# Designing a minibinder for an Oligella regulatory protein

The target is the regulatory protein of adaptative response from Oligella, possibly a single domain of it.

Target sequence: MTQLHPLVIHYSTTQSDIGVILLATLKQQIYSVILDDSEEACLAALTIQTSKDFPRAKLQATSPHPTLSLISNFIAAPSHQRYQSLQRIDLYCQGTDFQQRVWQALSRIPLGQTVSYATLAQQLGCPKAVRAVAQACAANRHAIIIPCHRVLRSDGSISGYRWGVARKQQLLALEATTKEAS

Starting binder: QEDDDDQEAWKLAMELEALMKELKKMMYALVKFKREFGDGQYADPLQKILFELEDIKEELIEIQQDLFFDDDD

Modelled complex:
């Protein structure tokens, strides 16, 4: 039996140098930002995520949301000003208290910088919880805006990224070259 | 002549990346199948299968992120 007024998750997509970006909204908050190789792949990923969070919600395509332009402009030419615009975006964050603490700490990592999972765990007051921190980073549903790509292994190597190791490499390379352009 | 441990971890991370791409293809096909053909008595079993595949994908992501644990554990 369908609900009288089901939740509607609106989505739109755009192209970028690192693939297709899908942005989804719930009410007035950004529900998810997904990166994948095609619009179809992004939508399938959104469908799976939504089915788990809001089994009866409807997905509805819309014209491109203004926040998509902020994200794509940042990817095209990262700058501190463009990242500051992303930091002001109102996010729908669904997670445990620990996950939300990790995501807030991630958001404080400046453009062009990285930290290790171990350092992040120490900063959160739980230095033995490095694996749990990595899991919380992987649970991030807001690509780019919550910068889990800026977290590395203690030796500086990349271990993984929800949207693909190649994309994490691209983002880090793009962000490393921004200091002069701002 | 390079450190084999670093090269092995990086190779395994890339192999896991490829495996996750194949898993994603299967999951995306099932989403499409469920939308087109899975209404009624099969909708719940297909949704359960998708959740199980998503859990497997999450575990693969965790393994990929933990590949550095060999000497750092």
């Amino acid at each position: 039996m369908t609900q009288l007024h089901p939740l509607v998750i609106h989505y739109s997509t755009t192209q970028s140098d690192i693939g297709v970006i899908l942005l989804a909204t719930l009410k007035q908050q950004i529900y998810s930002v997904i990166l994948d190789d095609s619009e179809e792949a992004c939508l399938a990923a959104l469908t799976i995520q939504t089915s788990k969070d809001f089994p009866r919600a409807k997905l509805q395509a819309t014209s491109p949301h203004p926040t998509l332009s902020l994200i794509s402009n940042f990817i095209a030419a990262p700058s501190h000003q463009r990242y500051q615009s992303l930091q002001r975006i109102d996010l729908y964050c669904q997670g445990t208290d620990f996950q939300q603490r990790v995501w807030q700490a991630l958001s404080r990592i400046p453009l062009g910088q990285t930290v290790s999972y171990a350092t992040l765990a120490q900063q959160l007051g739980c230095p033995k919880a490095v694996r749990a921190v990595a899991q919380a980073c992987a649970a991030n549903r807001h690509a780019i805006i919550i910068p889990c790509h800026r977290v590395l292994r203690s030796d500086g190597s990349i271990s993984g990224y929800r949207w693909g190791v190649a994309r994490k490499q691209q983002l880090l390379a793009l962000e490393a070259t921004t200091k002069e352009a701002s | 002549q390079e450190d084999d441990d670093d090269q092995e971890a990086w190779k395994l991370a890339m192999e896991l990346e490829a495996l996750m791409k194949e898993l994603k293809k299967m999951m995306y096909a099932l989403v499409k199948f469920k939308r087109e053909f899975g209404d009624g008595q099969y909708a719940d079993p297909l949704q359960k299968i998708l959740f199980e595949l998503e859990d497997i994908k999450e575990e693969l992501i965790e393994i990929q992120q933990d590949l550095f644990f060999d000497d750092d554990d």

All structures and effects on binding described here are computed, not measured.

## The two helices

What happens when the starting binder, our first baseline, receives E17Q+V31G+K32R+L67F? Computed binding drops steeply, and the mutant cannot be placed reliably on the target. In the baseline, E17 hydrogen-bonds to the backbone of target V165, and V31 rests against target T47 and I48. Glycine removes that nonpolar side chain and tends to destabilize helices, so V31G is a plausible cause, but the mutations are not tested separately.

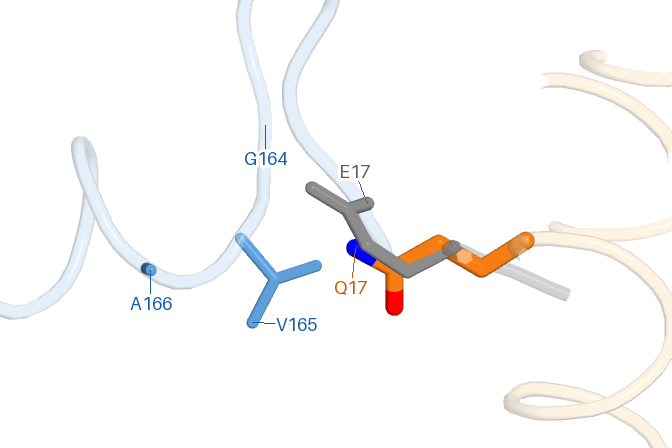
The site of E17Q beside target G164, V165 and A166, with the old side chain gray, the new one orange and target residues blue. Dashes in these pictures mark polar contacts in a single prediction; a bond that most other predictions lack is treated as absent in the text.

What does Q64Y, in the second helix, do? Predicted affinity stays about level, and the baseline stands. Q64 lies against target G160, whereas tyrosine contacts target S159 and hydrogen-bonds to its backbone. The binder shifts, gaining a salt bridge from K32 to target E40 but losing the hold of E17 on target G164 and V165. These changes may cancel out.

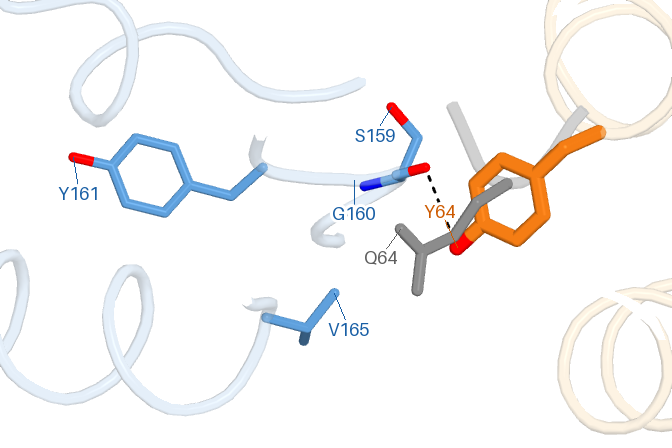
Q64Y with target S159, G160, Y161 and V165.

## The tail and its neighboring helix

How does the binder respond to F68G, just past the second helix? Predicted affinity is much higher, and this mutant becomes the baseline. The phenylalanine leaned on target R153 and S159, while glycine only grazes R153. Elsewhere, binder M14 now meets target V165, Q65 meets target A134, and E62 makes a backbone hydrogen bond with target Q135. Replacing a bulky ring with a flexible residue may let the rest of the binder settle more closely.

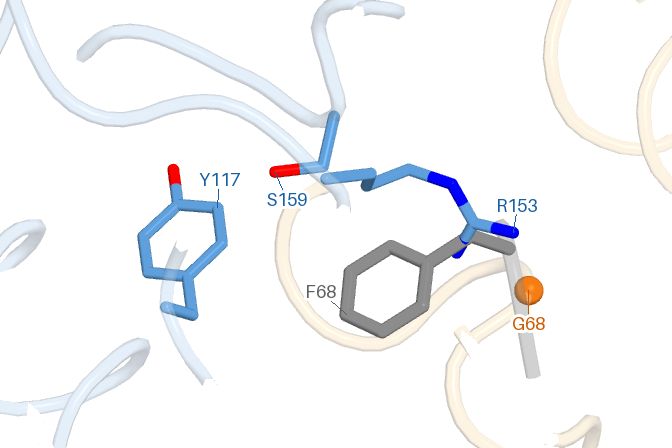
F68G with target Y117, R153 and S159.

What about D70S, farther along the tail? Computed binding hardly moves, so the mutation is not kept. D70 forms a salt bridge with target R131, and serine makes no lasting contact. A charge pair on a mobile loop may be worth little, because water competes for both partners.

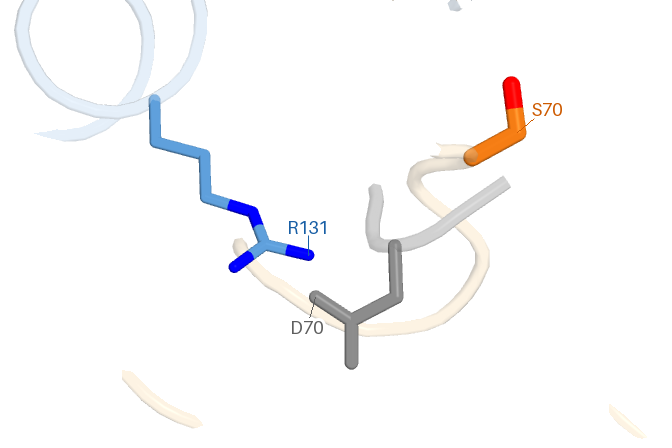
D70S with target R131.

Does K57Y, back in the second helix, change the picture? The mutant is expected to be a weaker binder and is set aside. Locally the swap looks attractive: a positive lysine near target R162 becomes a tyrosine that hydrogen-bonds to that residue's backbone. However, binder E62 loses its backbone bond with target Q135, and Q65 loses contacts with target A138 and S159. Accommodating the ring may cost more along the helix than it gains.

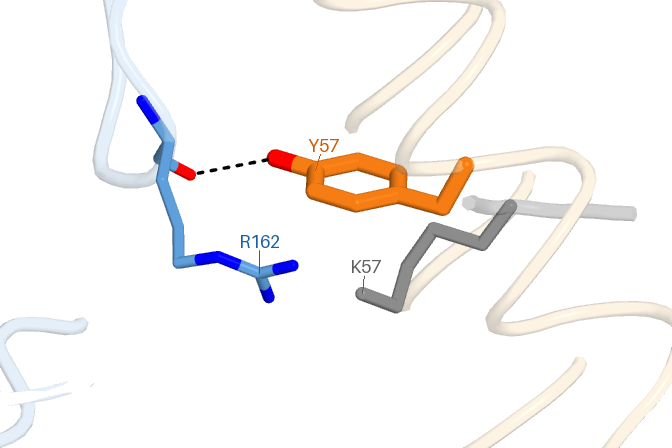
K57Y with target R162.

## Across the binding face

Where does W10M+F51S+Q65E+D73Q lead? Computed binding goes down sharply, leaving the baseline in place. Binder W10 covered target I158 and V165, which methionine does not hold. At binder position 51, serine keeps the contact with target K52 but loses target S51. E65 stays against the target without the hydrogen bonds that Q65 made to Y117, S159, A134 and G160, consistent with glutamate lacking a side-chain donor. D73 was only marginally involved. Any of these changes could contribute.

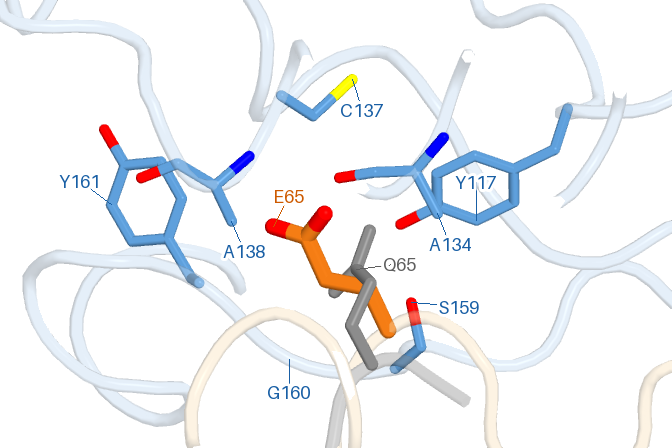
Q65E with target Y117, A134, C137, A138, S159, G160 and Y161.

What follows from D66P+L67N, where the second helix meets the tail? Predicted affinity is far lower, and neither mutation is retained. Proline contacts target R153 but gives up the salt bridge from D66 to target R131. N67 merely brushes target V130, without the backbone bond between L67 and target R153. Proline also restricts the backbone, so it may redirect the tail.

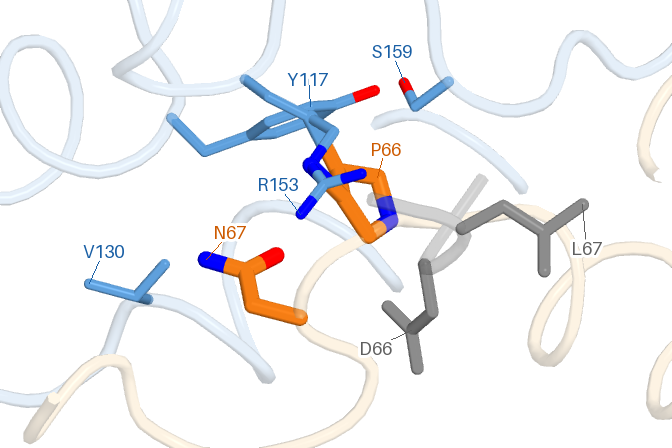
D66P+L67N with target Y117, V130, R153 and S159, the old binder superimposed on the new pose.

How does W10M+E54R+Q65A+F69L fare? Computed binding goes down, and the baseline is unchanged. M10 contacts target R153 in place of I158 and V165. R54 still lies against target I48 and K52, but brings positive charge near target R141. A65 retains target A134 without glutamine's hydrogen bonds, and L69 covers target Y117, V130 and R131 while losing A134 and R153. The combined losses may matter more than any single one.

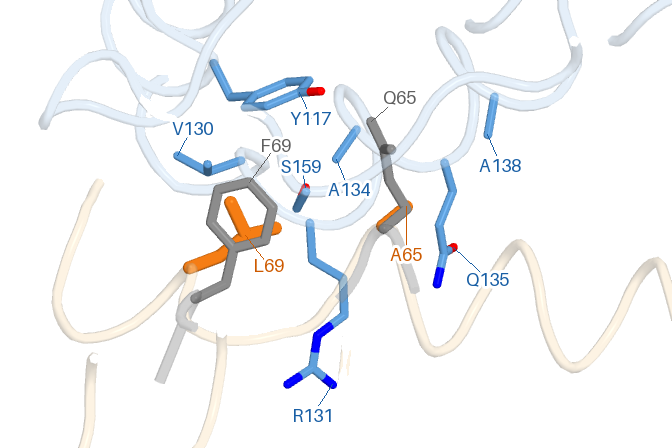
Q65A+F69L with target Y117, V130, R131, A134, Q135, A138 and S159.

What is the effect of F51Q+I61G, both in the second helix? A much weaker binder is expected, so the pair is dropped. Glutamine reaches target K52 but not S51, and glycine loses the light contact of I61 with target A138 and R162. Binder E58 also switches a salt bridge from target R162 to K52. Both replacements of F51 have come with large predicted losses, suggesting that the ring matters, although here a glycine within the helix could also be responsible.

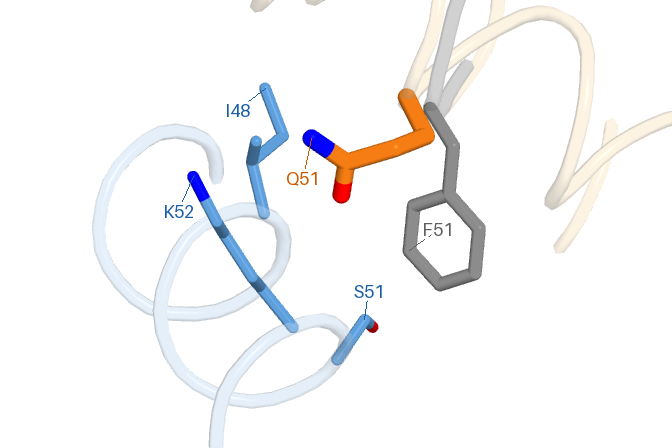
F51Q with target I48, S51 and K52.

And M27L+Y28M+E54K+E58K? Predicted affinity falls a long way, with no trustworthy docked arrangement, and the baseline holds. Binder M27 and E54 had contacted target I48. Y28 lay over target A41 and A44 and hydrogen-bonded to target D36, using a hydroxyl that methionine lacks. E58 paired with target R141 and R162, which would tend to repel lysine. These are reasonable suspects, but their shares are unknown.

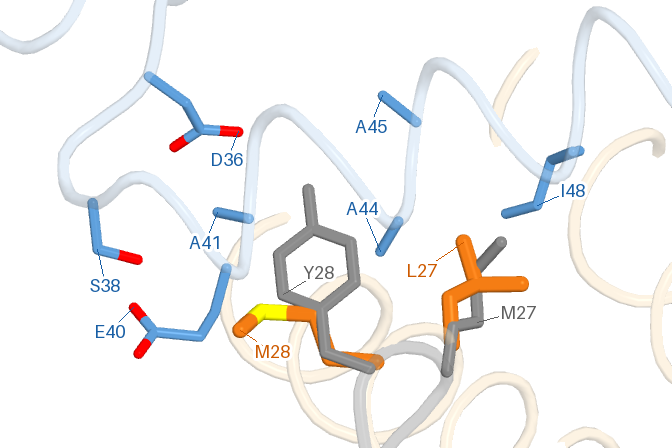
M27L+Y28M with target D36, S38, E40, A41, A44, A45 and I48.

## The first helix and the tail

What comes of E17D+F69L? Computed binding goes up, making this the new baseline. The shorter D17 preserves the contacts with target G164 and V165, including the hydrogen bond to the V165 backbone. L69 contacts target Y117 and R153, a smaller patch than phenylalanine covered, and binder Q65 loses a hydrogen bond to target S159. The contacts do not explain the gain, and F69L has also appeared in a mutant predicted to be weaker.

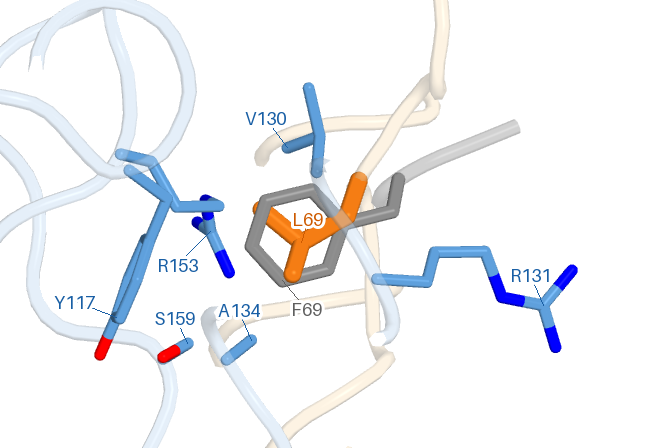
F69L with target Y117, V130, R131, A134, R153 and S159.

Does D72E, near the tail's tip, make a difference? Predicted affinity is essentially unchanged, and the baseline keeps its aspartate. D72 has no persistent partner, and the longer glutamate only skims target S154. The same charge at a largely free position would be expected to matter little.

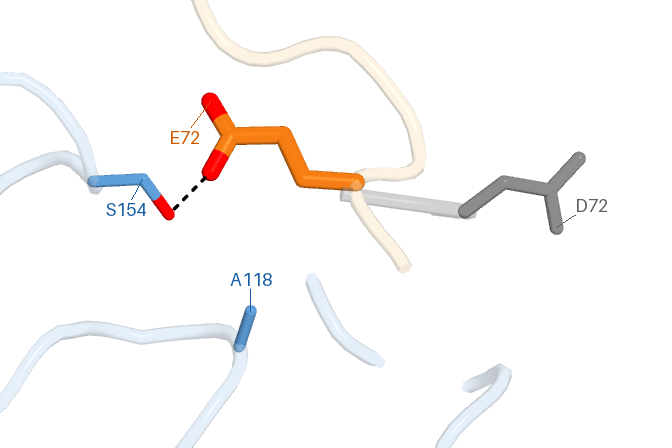
D72E with target A118 and S154.

## Along the helical faces

What does A13I+E54R+K57L+D72E bring? This mutant is expected to be a stronger binder, and all its mutations enter the baseline. I13 makes fuller contact with target S159 than alanine did. L57 has no steady partner but removes a positive charge near target R162, and E72 stays free. R54 keeps its contact with target I48, though it trades a salt bridge with target R141 for like charges at R141 and K52. Binder Y28 and L50 also close on target I48, while K24 leaves target D36 for the R162 backbone. Better nonpolar packing may outweigh the lost salt bridges, but no single mutation can be credited.

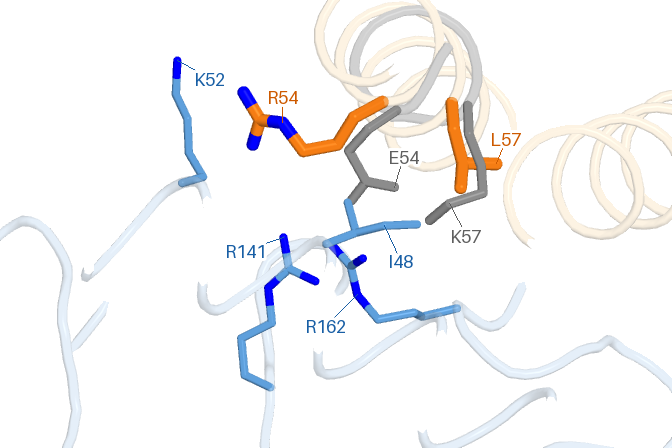
E54R+K57L with target I48, K52, R141 and R162.

How does this baseline take W10M+Q65A? Computed binding is about the same, and the pair is not adopted. M10 contacts target S157 and I158 where tryptophan met V165. A65 gives up the hydrogen bond to target Y117 and only lightly meets target A134, Q135 and A138. New contacts may compensate, including binder D6 with target R153 and L69 with target R131. Both mutations were part of an earlier predicted loss, so their effect seems to depend on the surrounding sequence.

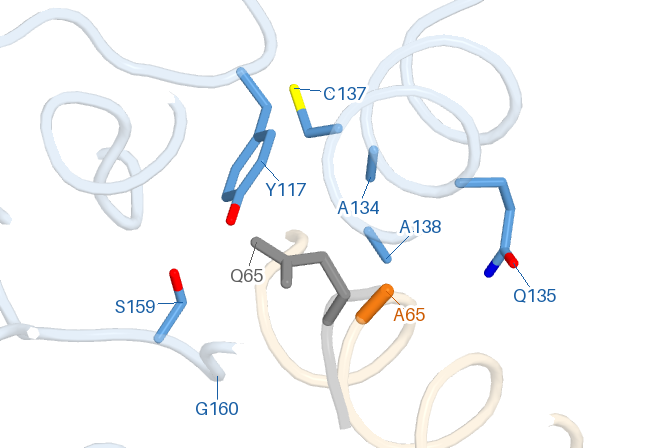
Q65A with target Y117, A134, Q135, C137, A138, S159 and G160.

What if the side chain is shortened with Q64N? Predicted affinity shows no real change, so glutamine stays. Asparagine still lies against target G160, and a bond between their backbones replaces the hydrogen bond to the backbone of target Y161. Binder Q65 loses its backbone bond with target S159. Since tyrosine was also neutral, this position appears tolerant.

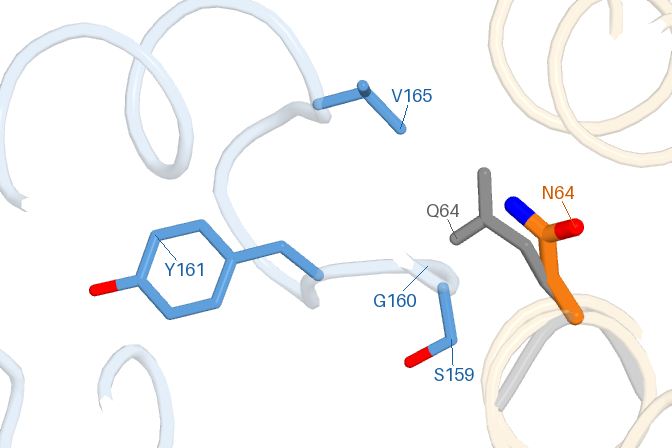
Q64N with target S159, G160, Y161 and V165.

## The complete interface

The best design carries A13I+E17D+E54R+K57L+F68G+F69L+D72E. Its predicted affinity is much higher than that of the starting binder, and its interface is modelled with confidence.

Final binder: QEDDDDQEAWKLIMELDALMKELKKMMYALVKFKREFGDGQYADPLQKILFELRDILEELIEIQQDLGLDDED

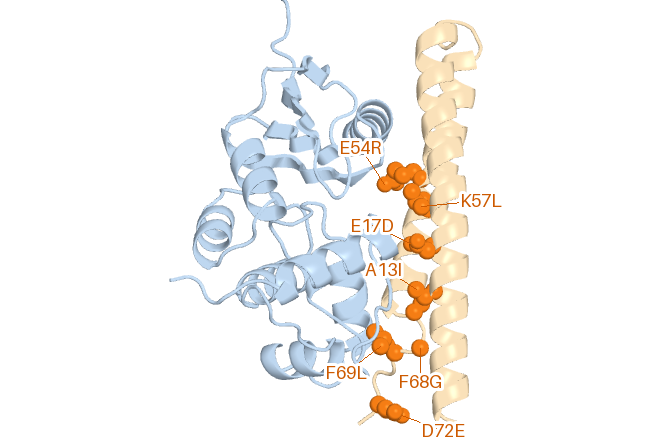
The whole final complex, with the target pale blue, the binder pale orange and side chains that differ from the start as orange spheres.

The predictions favor nonpolar cover for the target helix running from A41 to K52, supplied by binder M27, Y28, V31, L50 and F51, with the Y28 hydroxyl reaching target D36. Around target S159 and V165, they favor nonpolar residues at binder positions 10, 13 and 14, and an acidic hydrogen-bond acceptor at 17. The target's arginines are met by acids: binder E58 for R141 and R162, and D66 for R131. Binder I61 and Q65 lie against target A138, and L69 against target Y117. Most of these preferences are inferred from contacts and combined mutations.

The clearest single predicted gain comes from glycine in place of phenylalanine at binder position 68. Positions 64, 70 and 72 tolerate the substitutions tried, and W10 and Q65 can be replaced together in the final design. The predictions argue against tyrosine at 57 and, less directly, against glycine at 31 or 61, proline at 66, lysine at 58, and the loss of the rings at 28 and 51.